A tryptophan on a surface loop was the landmark of this site on the target, the reductase component of 4-hydroxyphenylacetate 3-monooxygenase from Endozoicomonadaceae. The binder was a helical miniprotein of 70 residues. All structures and outcomes described here were model predictions, and none was tested by experiment.

Target sequence: MSESVKMIADQQPQLADQFRQAMRELAAAVHVITTGDVNQRSGLTATAVCSLSMEPASILVCVNKSASAMPLLEKSGQFCVNILGQQQSSVADVFAGRTGCEAHERFEEAGSWTPAWDGVEMLDGALANVVCDLTSAVESGTHVICIGQVKEVRLASGSAPLIYSRQGYDTLLSTAQTSAAV

Starting binder: MLSKEDKVLLDLFVRLSRYIFKLAKENGELSFEEAEEFMKAFLEKYGVKDDELIKEINEKLKEVYEEVKQ

Modelled complex:
């Protein structure tokens, strides 16, 4: 084995910083994960969301174990993935804990909310609200992979998505704006 | 006299029915009979058995239906 390979392996203490820098280049749609039931509600901002299966319709979310919403997510066994539009960055900031309000105050500070059939809150004006039963929770390092089977969906038209990239909010360029840049 | 838990259910009923009735109206499907069927499904789902709460839900049903219908 060459000395170059050994030197790369010995860079383990710097790996976390390099990974963090790499992840800043991964543009991601911004979501708010809401959870709870008729009696309690909580939520957090997340970007680690993806479609998992179509049969059954399933989605996954990676949630930090330390998130204030995690205990209620486990207790209620349900959550909603709210896909944010470009005009909803204030909601994202509140649910990321960036505005300093207490976790129980977040729903009053930002957003307008409609309950789903099972009592979990859906963000009004989101591009979509995807309500799930929690079917699996797999711990991995600092996070839990939360797998949800979809049970209710609400769609809204028109808005461009809220994107998180390079420590800031952005949105998608329209085809017309791209053409005009010529 | 409604308990704290019953007031939460009443609020949920109002919020949820307002949403569902607006959706039904937009689809040309809202009638008082269908609103009553929604209420029955709600009572069953949430196990509502208290007569005082059922009375309050019935009053809210009529209020929300008229609000959305107009």
């Amino acid at each position: 084995m060459s000395e170059s390979v050994k030197m790369i392996a010995d860079q383990q203490p710097q790996l976390a910083d390099q990974f963090r820098q790499a992840m800043r280049e991964l543009a991601a749609a911004v979501h708010v994960i809401t959870t709870g039931d008729v009696n309690q509600r909580s939520g957090l901002t997340a970007t680690a969301v993806c479609s998992l299966s179509m049969e059954p319709a399933s989605i996954l979310v990676c949630v930090n174990k330390s998130a204030s919403a995690m205990p209620l997510l486990e207790k209620s066994g349900q959550f909603c993935v709210n896909i944010l539009g470009q005009q909803q960055s204030s909601v994202a900031d509140v649910f990321a804990g960036r505005t300093g309000c207490e976790a129980h105050e977040r729903f009053e500070e930002a957003g307008s909310w409609t309950p789903a059939w099972d009592g979990v809150e859906m963000l009004d004006g989101a591009l979509a609200n995807v309500v799930c039963d929690l079917t699996s929770a797999v711990e991995s390092g600092t996070h839990v992979i939360c797998i949800g089977q979809v049970k209710e969906v609400r769609l809204a038209s028109g808005s461009a998505p809220l994107i998180y990239s390079r420590q800031g909010y952005d949105t998608l360029l329209s085809t017309a704006q791209t053409s005009a840049a010529v | 006299m409604l308990s704290k838990e019953d007031k939460v259910l009443l609020d949920l009923f109002v919020r949820l029915s307002r949403y569902i009735f607006k959706l039904a109206k937009e689809n040309g499907e809202l009638s008082f009979e269908e609103a009553e069927e929604f209420m029955k499904a709600f009572l069953e789902k949430y196990g509502v058995k208290d007569d005082e709460l059922i009375k309050e839900i019935n009053e809210k049903l009529k209020e929300v239906y008229e609000e959305v219908k107009q």

That tryptophan, W117, followed a target strand running from W113 to A116. Binder residues L16, F38, F42 and K45 packed against it, and Y46 hydrogen-bonded to its backbone. The binder's first helix also reached the strand, neighbouring strands and the loop bearing target V38. Each candidate was made from the working design, the best so far, and compared with it. Replacements always refer to the binder.

## Candidate 1: Y19F/K45R

With the starting design as the baseline, Y19F/K45R sharply lowered predicted affinity. Y19, on helix 1, had packed against target T114, M122 and R154, while K45, on helix 2, lay against W117 and formed a salt bridge with target D118. Losing a hydroxyl and enlarging a cation looked conservative, yet the model found no reliable binding position, and neither change could be singled out.

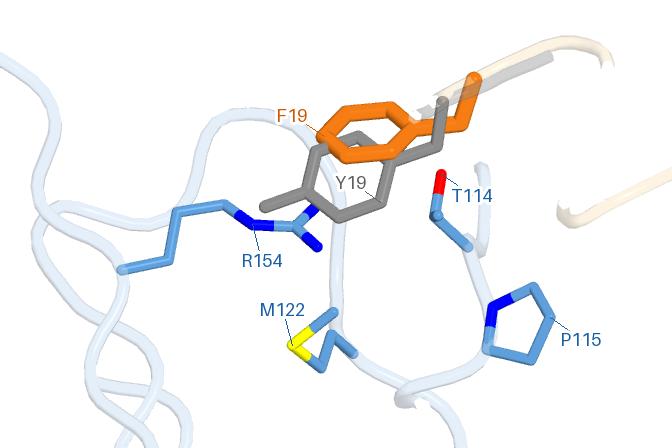
Y19F beside target T114, P115, M122 and R154, with the old side chain gray, the new one orange and target residues blue. The close-ups each come from a single predicted structure, whose polar contacts are dashed; the text counts only contacts that most of the models share.

## Candidate 2: L16F/F38A

Checked in silico, L16F/F38A looked like a major downgrade. On helix 1, L16 had touched target P115 and W117, whereas F16 touched A116 and W117. On helix 2, alanine lost the contact that F38 had made with W117. Removing a broad hydrophobic face from beside the tryptophan was a plausible cause.

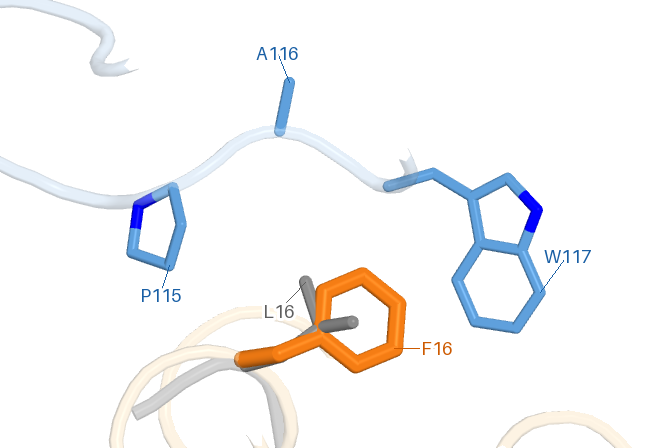
L16F with target P115, A116 and W117.

## Candidate 3: L9H/L16F/Y19E

The computed outcome of L9H/L16F/Y19E was strongly negative for binding, with no dependable pose. All three positions lay on helix 1, where L9 had only grazed target V38. Glutamate at 19 might have paired with target R154, but it offered no ring to cover T114 and M122, which may have mattered more.

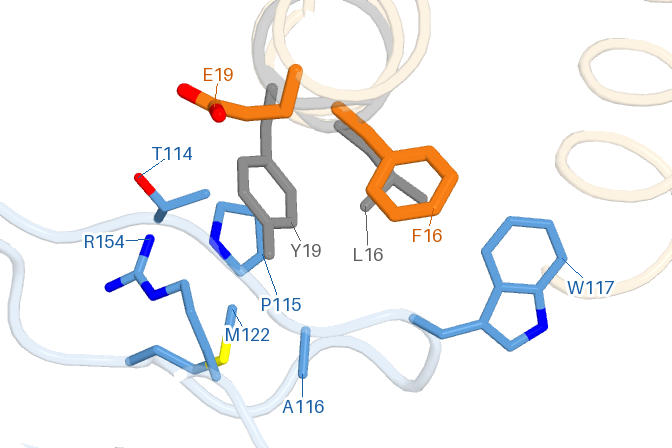
L16F and Y19E with target T114, P115, A116, W117, M122 and R154.

## Candidate 4: L16I/K45V

L16I/K45V was classed as heavily affinity-reducing by the model, which could not place it confidently. Both original residues had touched W117. Valine could not reproduce the salt bridge from K45 to target D118, and both new side chains branched close to the backbone, a shape that helices tend to disfavor.

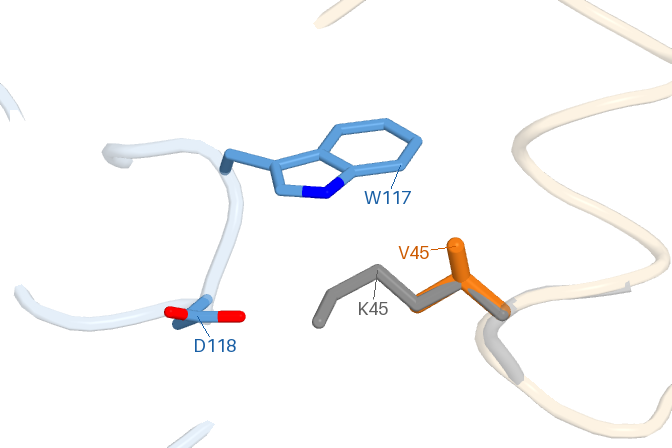
K45V near target W117 and D118, with the variant laid onto the earlier design's pose.

## Candidate 5: Y19F/F38R

The Y19F/F38R variant was predicted to engage the target far more weakly than the working design. No clear binding mode emerged. Arginine can stack on tryptophan, but at 38 it probably brought charge into a hydrophobic cluster. Y19F again had a partner, so the value of the tyrosine hydroxyl remained unknown.

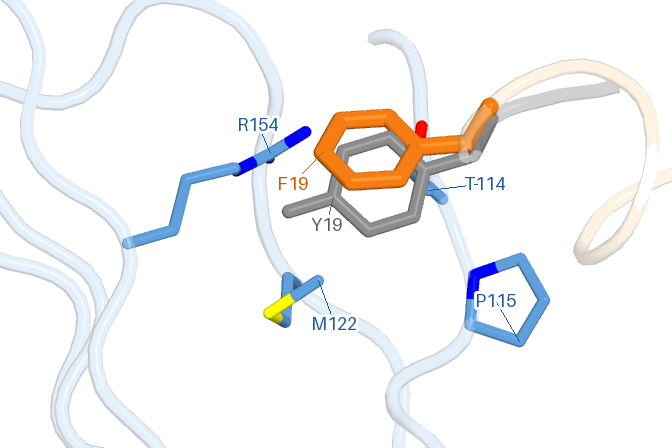
Y19F near target T114, P115, M122 and R154, superposed on the earlier design's pose.

## Candidate 6: V8F/L16F

V8F/L16F left the modelled hold on the target much looser, and the binder's placement uncertain. V8, early in helix 1, had packed against target V38, and a phenyl ring there may have been too bulky. L16F had now appeared in three poor candidates, but never alone.

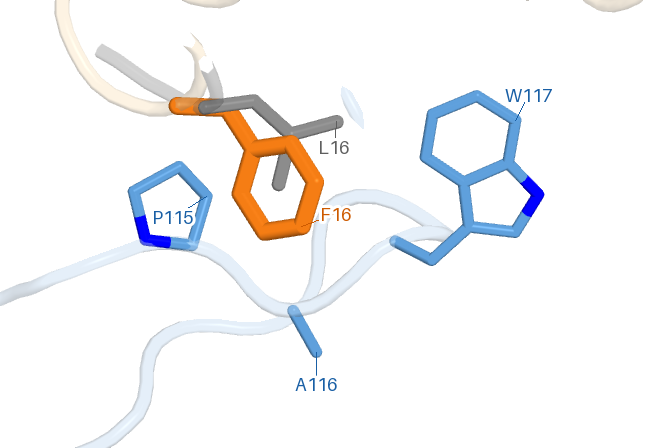
L16F alongside target P115, A116 and W117.

## Candidate 7: L12H/K55E

Against the working design, L12H/K55E raised predicted affinity. On helix 1, H12 kept the leucine's packing against target V38 and P115 and added a hydrogen bond to the W117 backbone. Histidine could supply both a flat surface and a polar nitrogen, which made it the likelier contributor. Position 55, on helix 3, made no lasting target contact before or after, although its charge reversal could have mattered. Both replacements were carried forward.

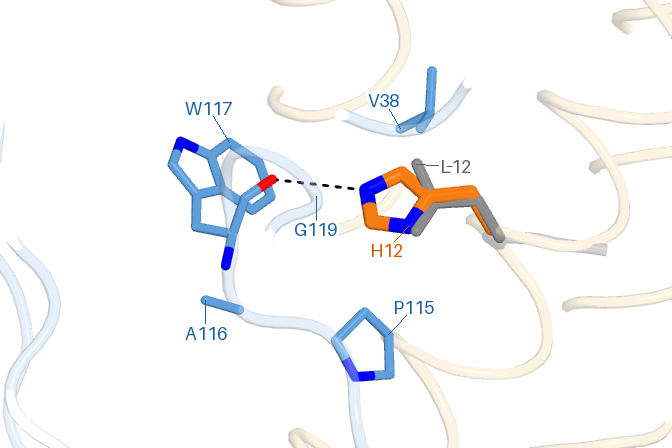
L12H among target V38, P115, A116, W117 and G119.

## Candidate 8: R15Y/A41W

R15Y/A41W looked like a severe downgrade in silico and yielded no trustworthy pose. Despite lying near the like-charged target R41, R15 on helix 1 had made a salt bridge with E121, hydrogen-bonded to the W113 backbone and packed on P115. Tyrosine could not supply that charge pairing. On helix 2, A41 had only brushed W117, and a tryptophan there may have crowded the loop.

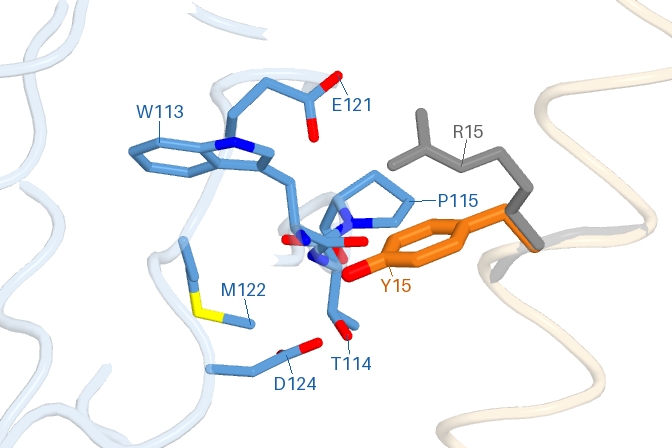
R15Y near target W113, T114, P115, E121, M122 and D124, laid onto the earlier design's pose.

## Candidate 9: R15L/Y46R

For R15L/Y46R, the computed result was decidedly negative for binding, with no settled complex. Leucine could make neither of the polar contacts of R15. Y46, on helix 2, had packed against target V38 and hydrogen-bonded to the W117 backbone, and a flexible arginine was perhaps a poor substitute for its rigid ring.

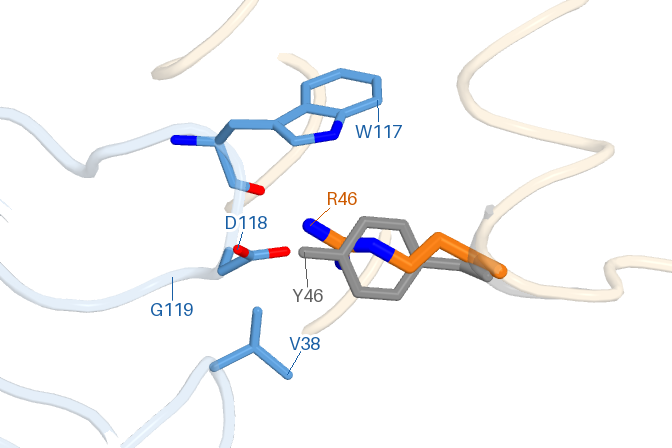
Y46R near target V38, W117, D118 and G119, superposed on the earlier design's pose.

## Candidate 10: V8A/L16F

The model classed V8A/L16F as affinity-enhancing. In the working design, L16 had packed only on W117, whereas F16 spanned target P115, A116 and W117. A8 merely skimmed target V38 and N39, and binder L9 took up packing against V38.

The smaller residue at 8 may have let the helix settle so that the larger ring fitted, though H12, absent from the earlier F16 candidates, could also have helped. Those candidates had therefore not ruled out F16. Both replacements joined the working design.

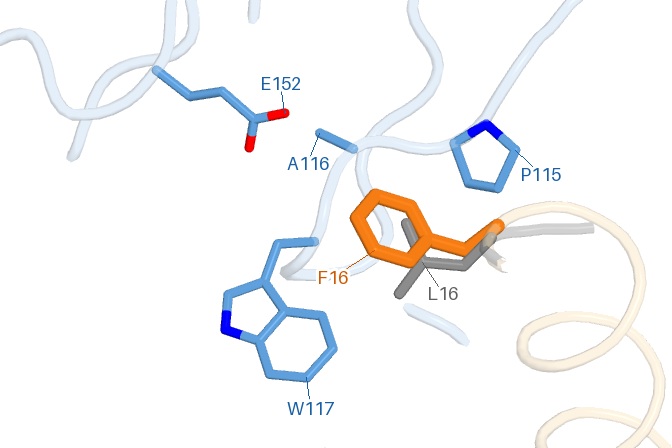
L16F with target P115, A116, W117 and E152.

## Candidate 11: E5M/F16T/Y46S

The E5M/F16T/Y46S variant was expected to bind far less strongly than the working design, and it could not be positioned with confidence. E5, near the start of helix 1, had scarcely reached target N39. The likelier losses were the two rings, since threonine was too small to span P115 to W117 and serine too short to copy the contacts of Y46.

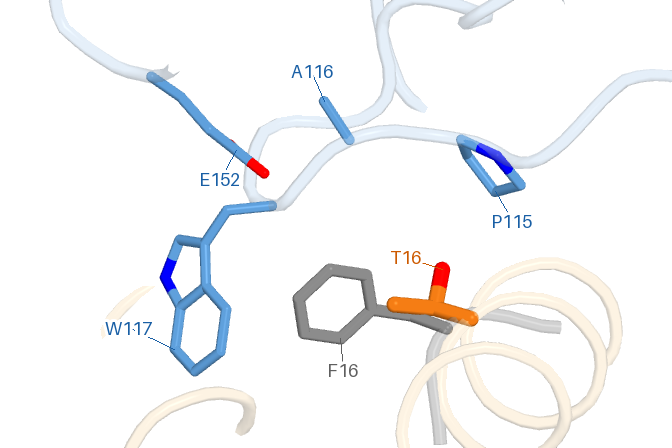
F16T beside target P115, A116, W117 and E152.

## Candidate 12: K7E/K22R/F42Y

K7E/K22R/F42Y tightened the predicted hold on the target. Positions 7 and 22, on helix 1, had no persistent target contact in either form. On helix 2, Y42 packed against W117 as phenylalanine had, while the hydrogen bond from binder H12 moved from the backbone of W117 to that of A116. The added hydroxyl may have adjusted the local fit, but the contacts did not clearly explain the gain. All three replacements were kept.

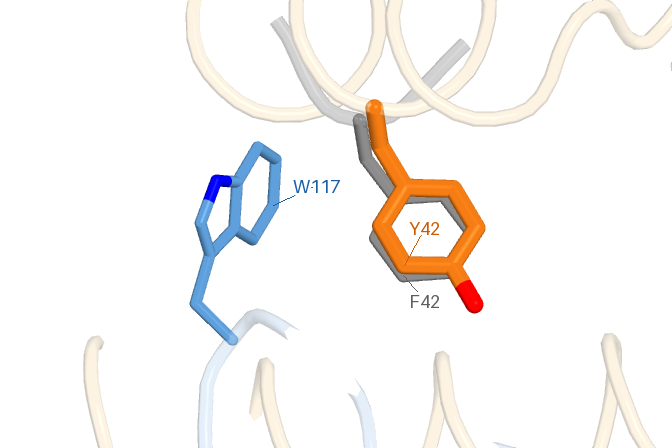
F42Y against target W117.

## Candidate 13: H12M/K45R

Relative to the working design, H12M/K45R greatly lowered predicted affinity and left no credible pose. Methionine might have packed on target V38 and P115, but it could not replace the histidine's bond to the A116 backbone. K45R preserved the charge facing D118, yet it had now featured in two poor candidates, so it too was suspect.

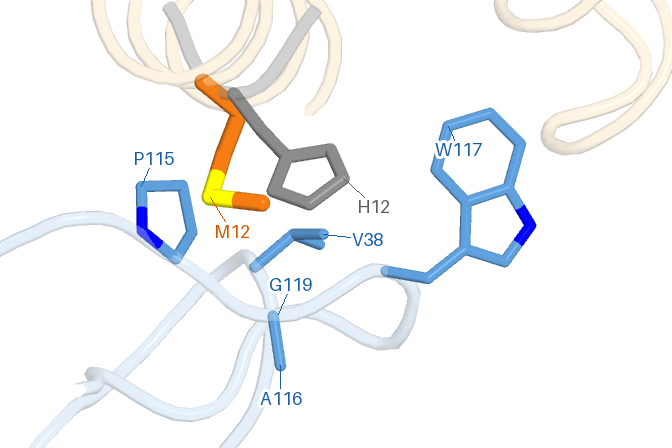
H12M among target V38, P115, A116, W117 and G119.

## Candidate 14: K40E/Y42F

In silico, K40E/Y42F looked like a downgrade. F42 still packed on W117, but the H12 hydrogen bond returned from target A116 to W117, reversing the shift in candidate 12. This supported a role for the Y42 hydroxyl without proving it, because the charge at position 40 also changed, on a part of helix 2 without stable target contact.

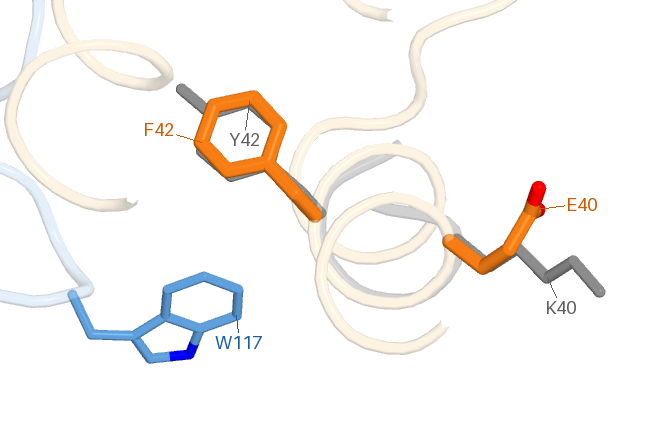
Y42F and K40E, with target W117.

## Candidate 15: E5Y/R15Y

The computed effect of E5Y/R15Y on binding was strongly negative, and no convincing pose was found. E5 had made only a marginal contact with target N39, so the loss of R15, with its links to E121 and W113, was the more probable cause. Every candidate lacking that arginine had fared similarly, though each carried a second change.

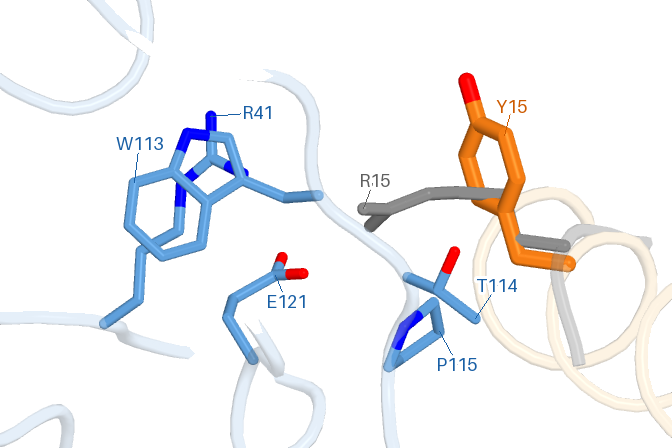
R15Y near target R41, W113, T114, P115 and E121, laid onto the earlier design's pose.

## Candidate 16: A8V/F38L

A8V/F38L was predicted to be markedly affinity-reducing. Valine at 8 only grazed target V38 and N39, as alanine had, and L38 failed to keep contact with W117. Binder H12 lost its bond to A116, while Y46 gained bonds to the backbones of target D118 and G119, evidently without compensating. As with F38A, the result suggested that a smaller, non-aromatic side chain could not cover the tryptophan.

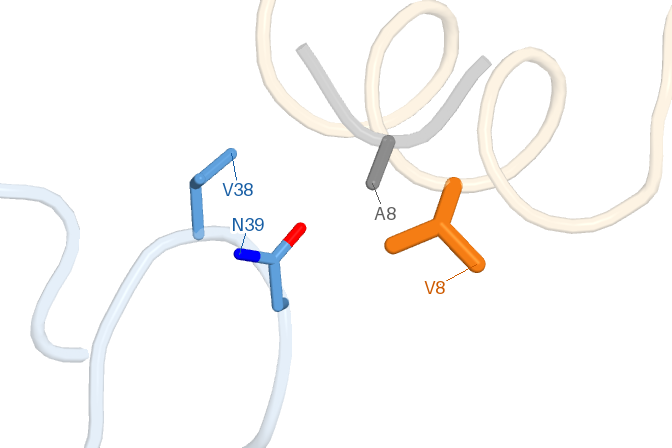
A8V beside target V38 and N39.

## The final design

Candidate 12 was the best overall, with a confidently modelled interface and far better predicted binding than the start. It carried K7E/V8A/L12H/L16F/K22R/F42Y/K55E.

Final binder: MLSKEDEALLDHFVRFSRYIFRLAKENGELSFEEAEEFMKAYLEKYGVKDDELIEEINEKLKEVYEEVKQ

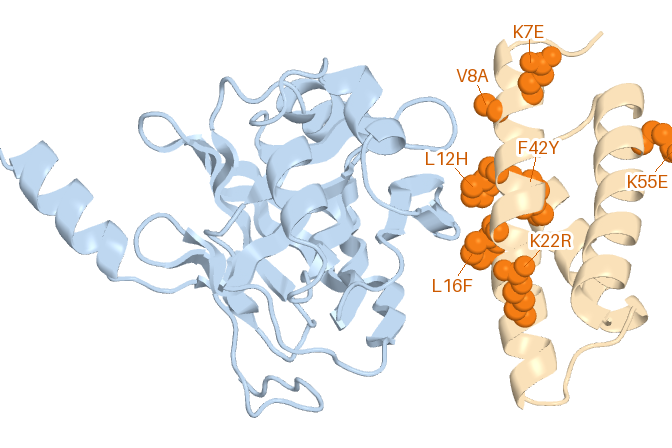
The whole final complex, with the target pale blue, the binder pale orange and side chains that differ from the start shown as orange spheres.

The predictions favored aromatic residues around target W117: phenylalanine at binder positions 16 and 38, tyrosine at 42, and tyrosine at 46 bonding to the loop backbone. Along helix 1, they favored a small residue at 8 with L9 against target V38, a histidine at 12 that both packed and hydrogen-bonded, and Y19 over target T114, M122 and R154. Two salt bridges completed the interface, from binder R15 to target E121 and from binder K45 to target D118.

Because replacements always came in groups, these preferences remained inferences. On that evidence, the changes to avoid were adding bulk at 8, shrinking or charging the aromatic positions, and giving up R15, H12 or K45, even for a similar side chain.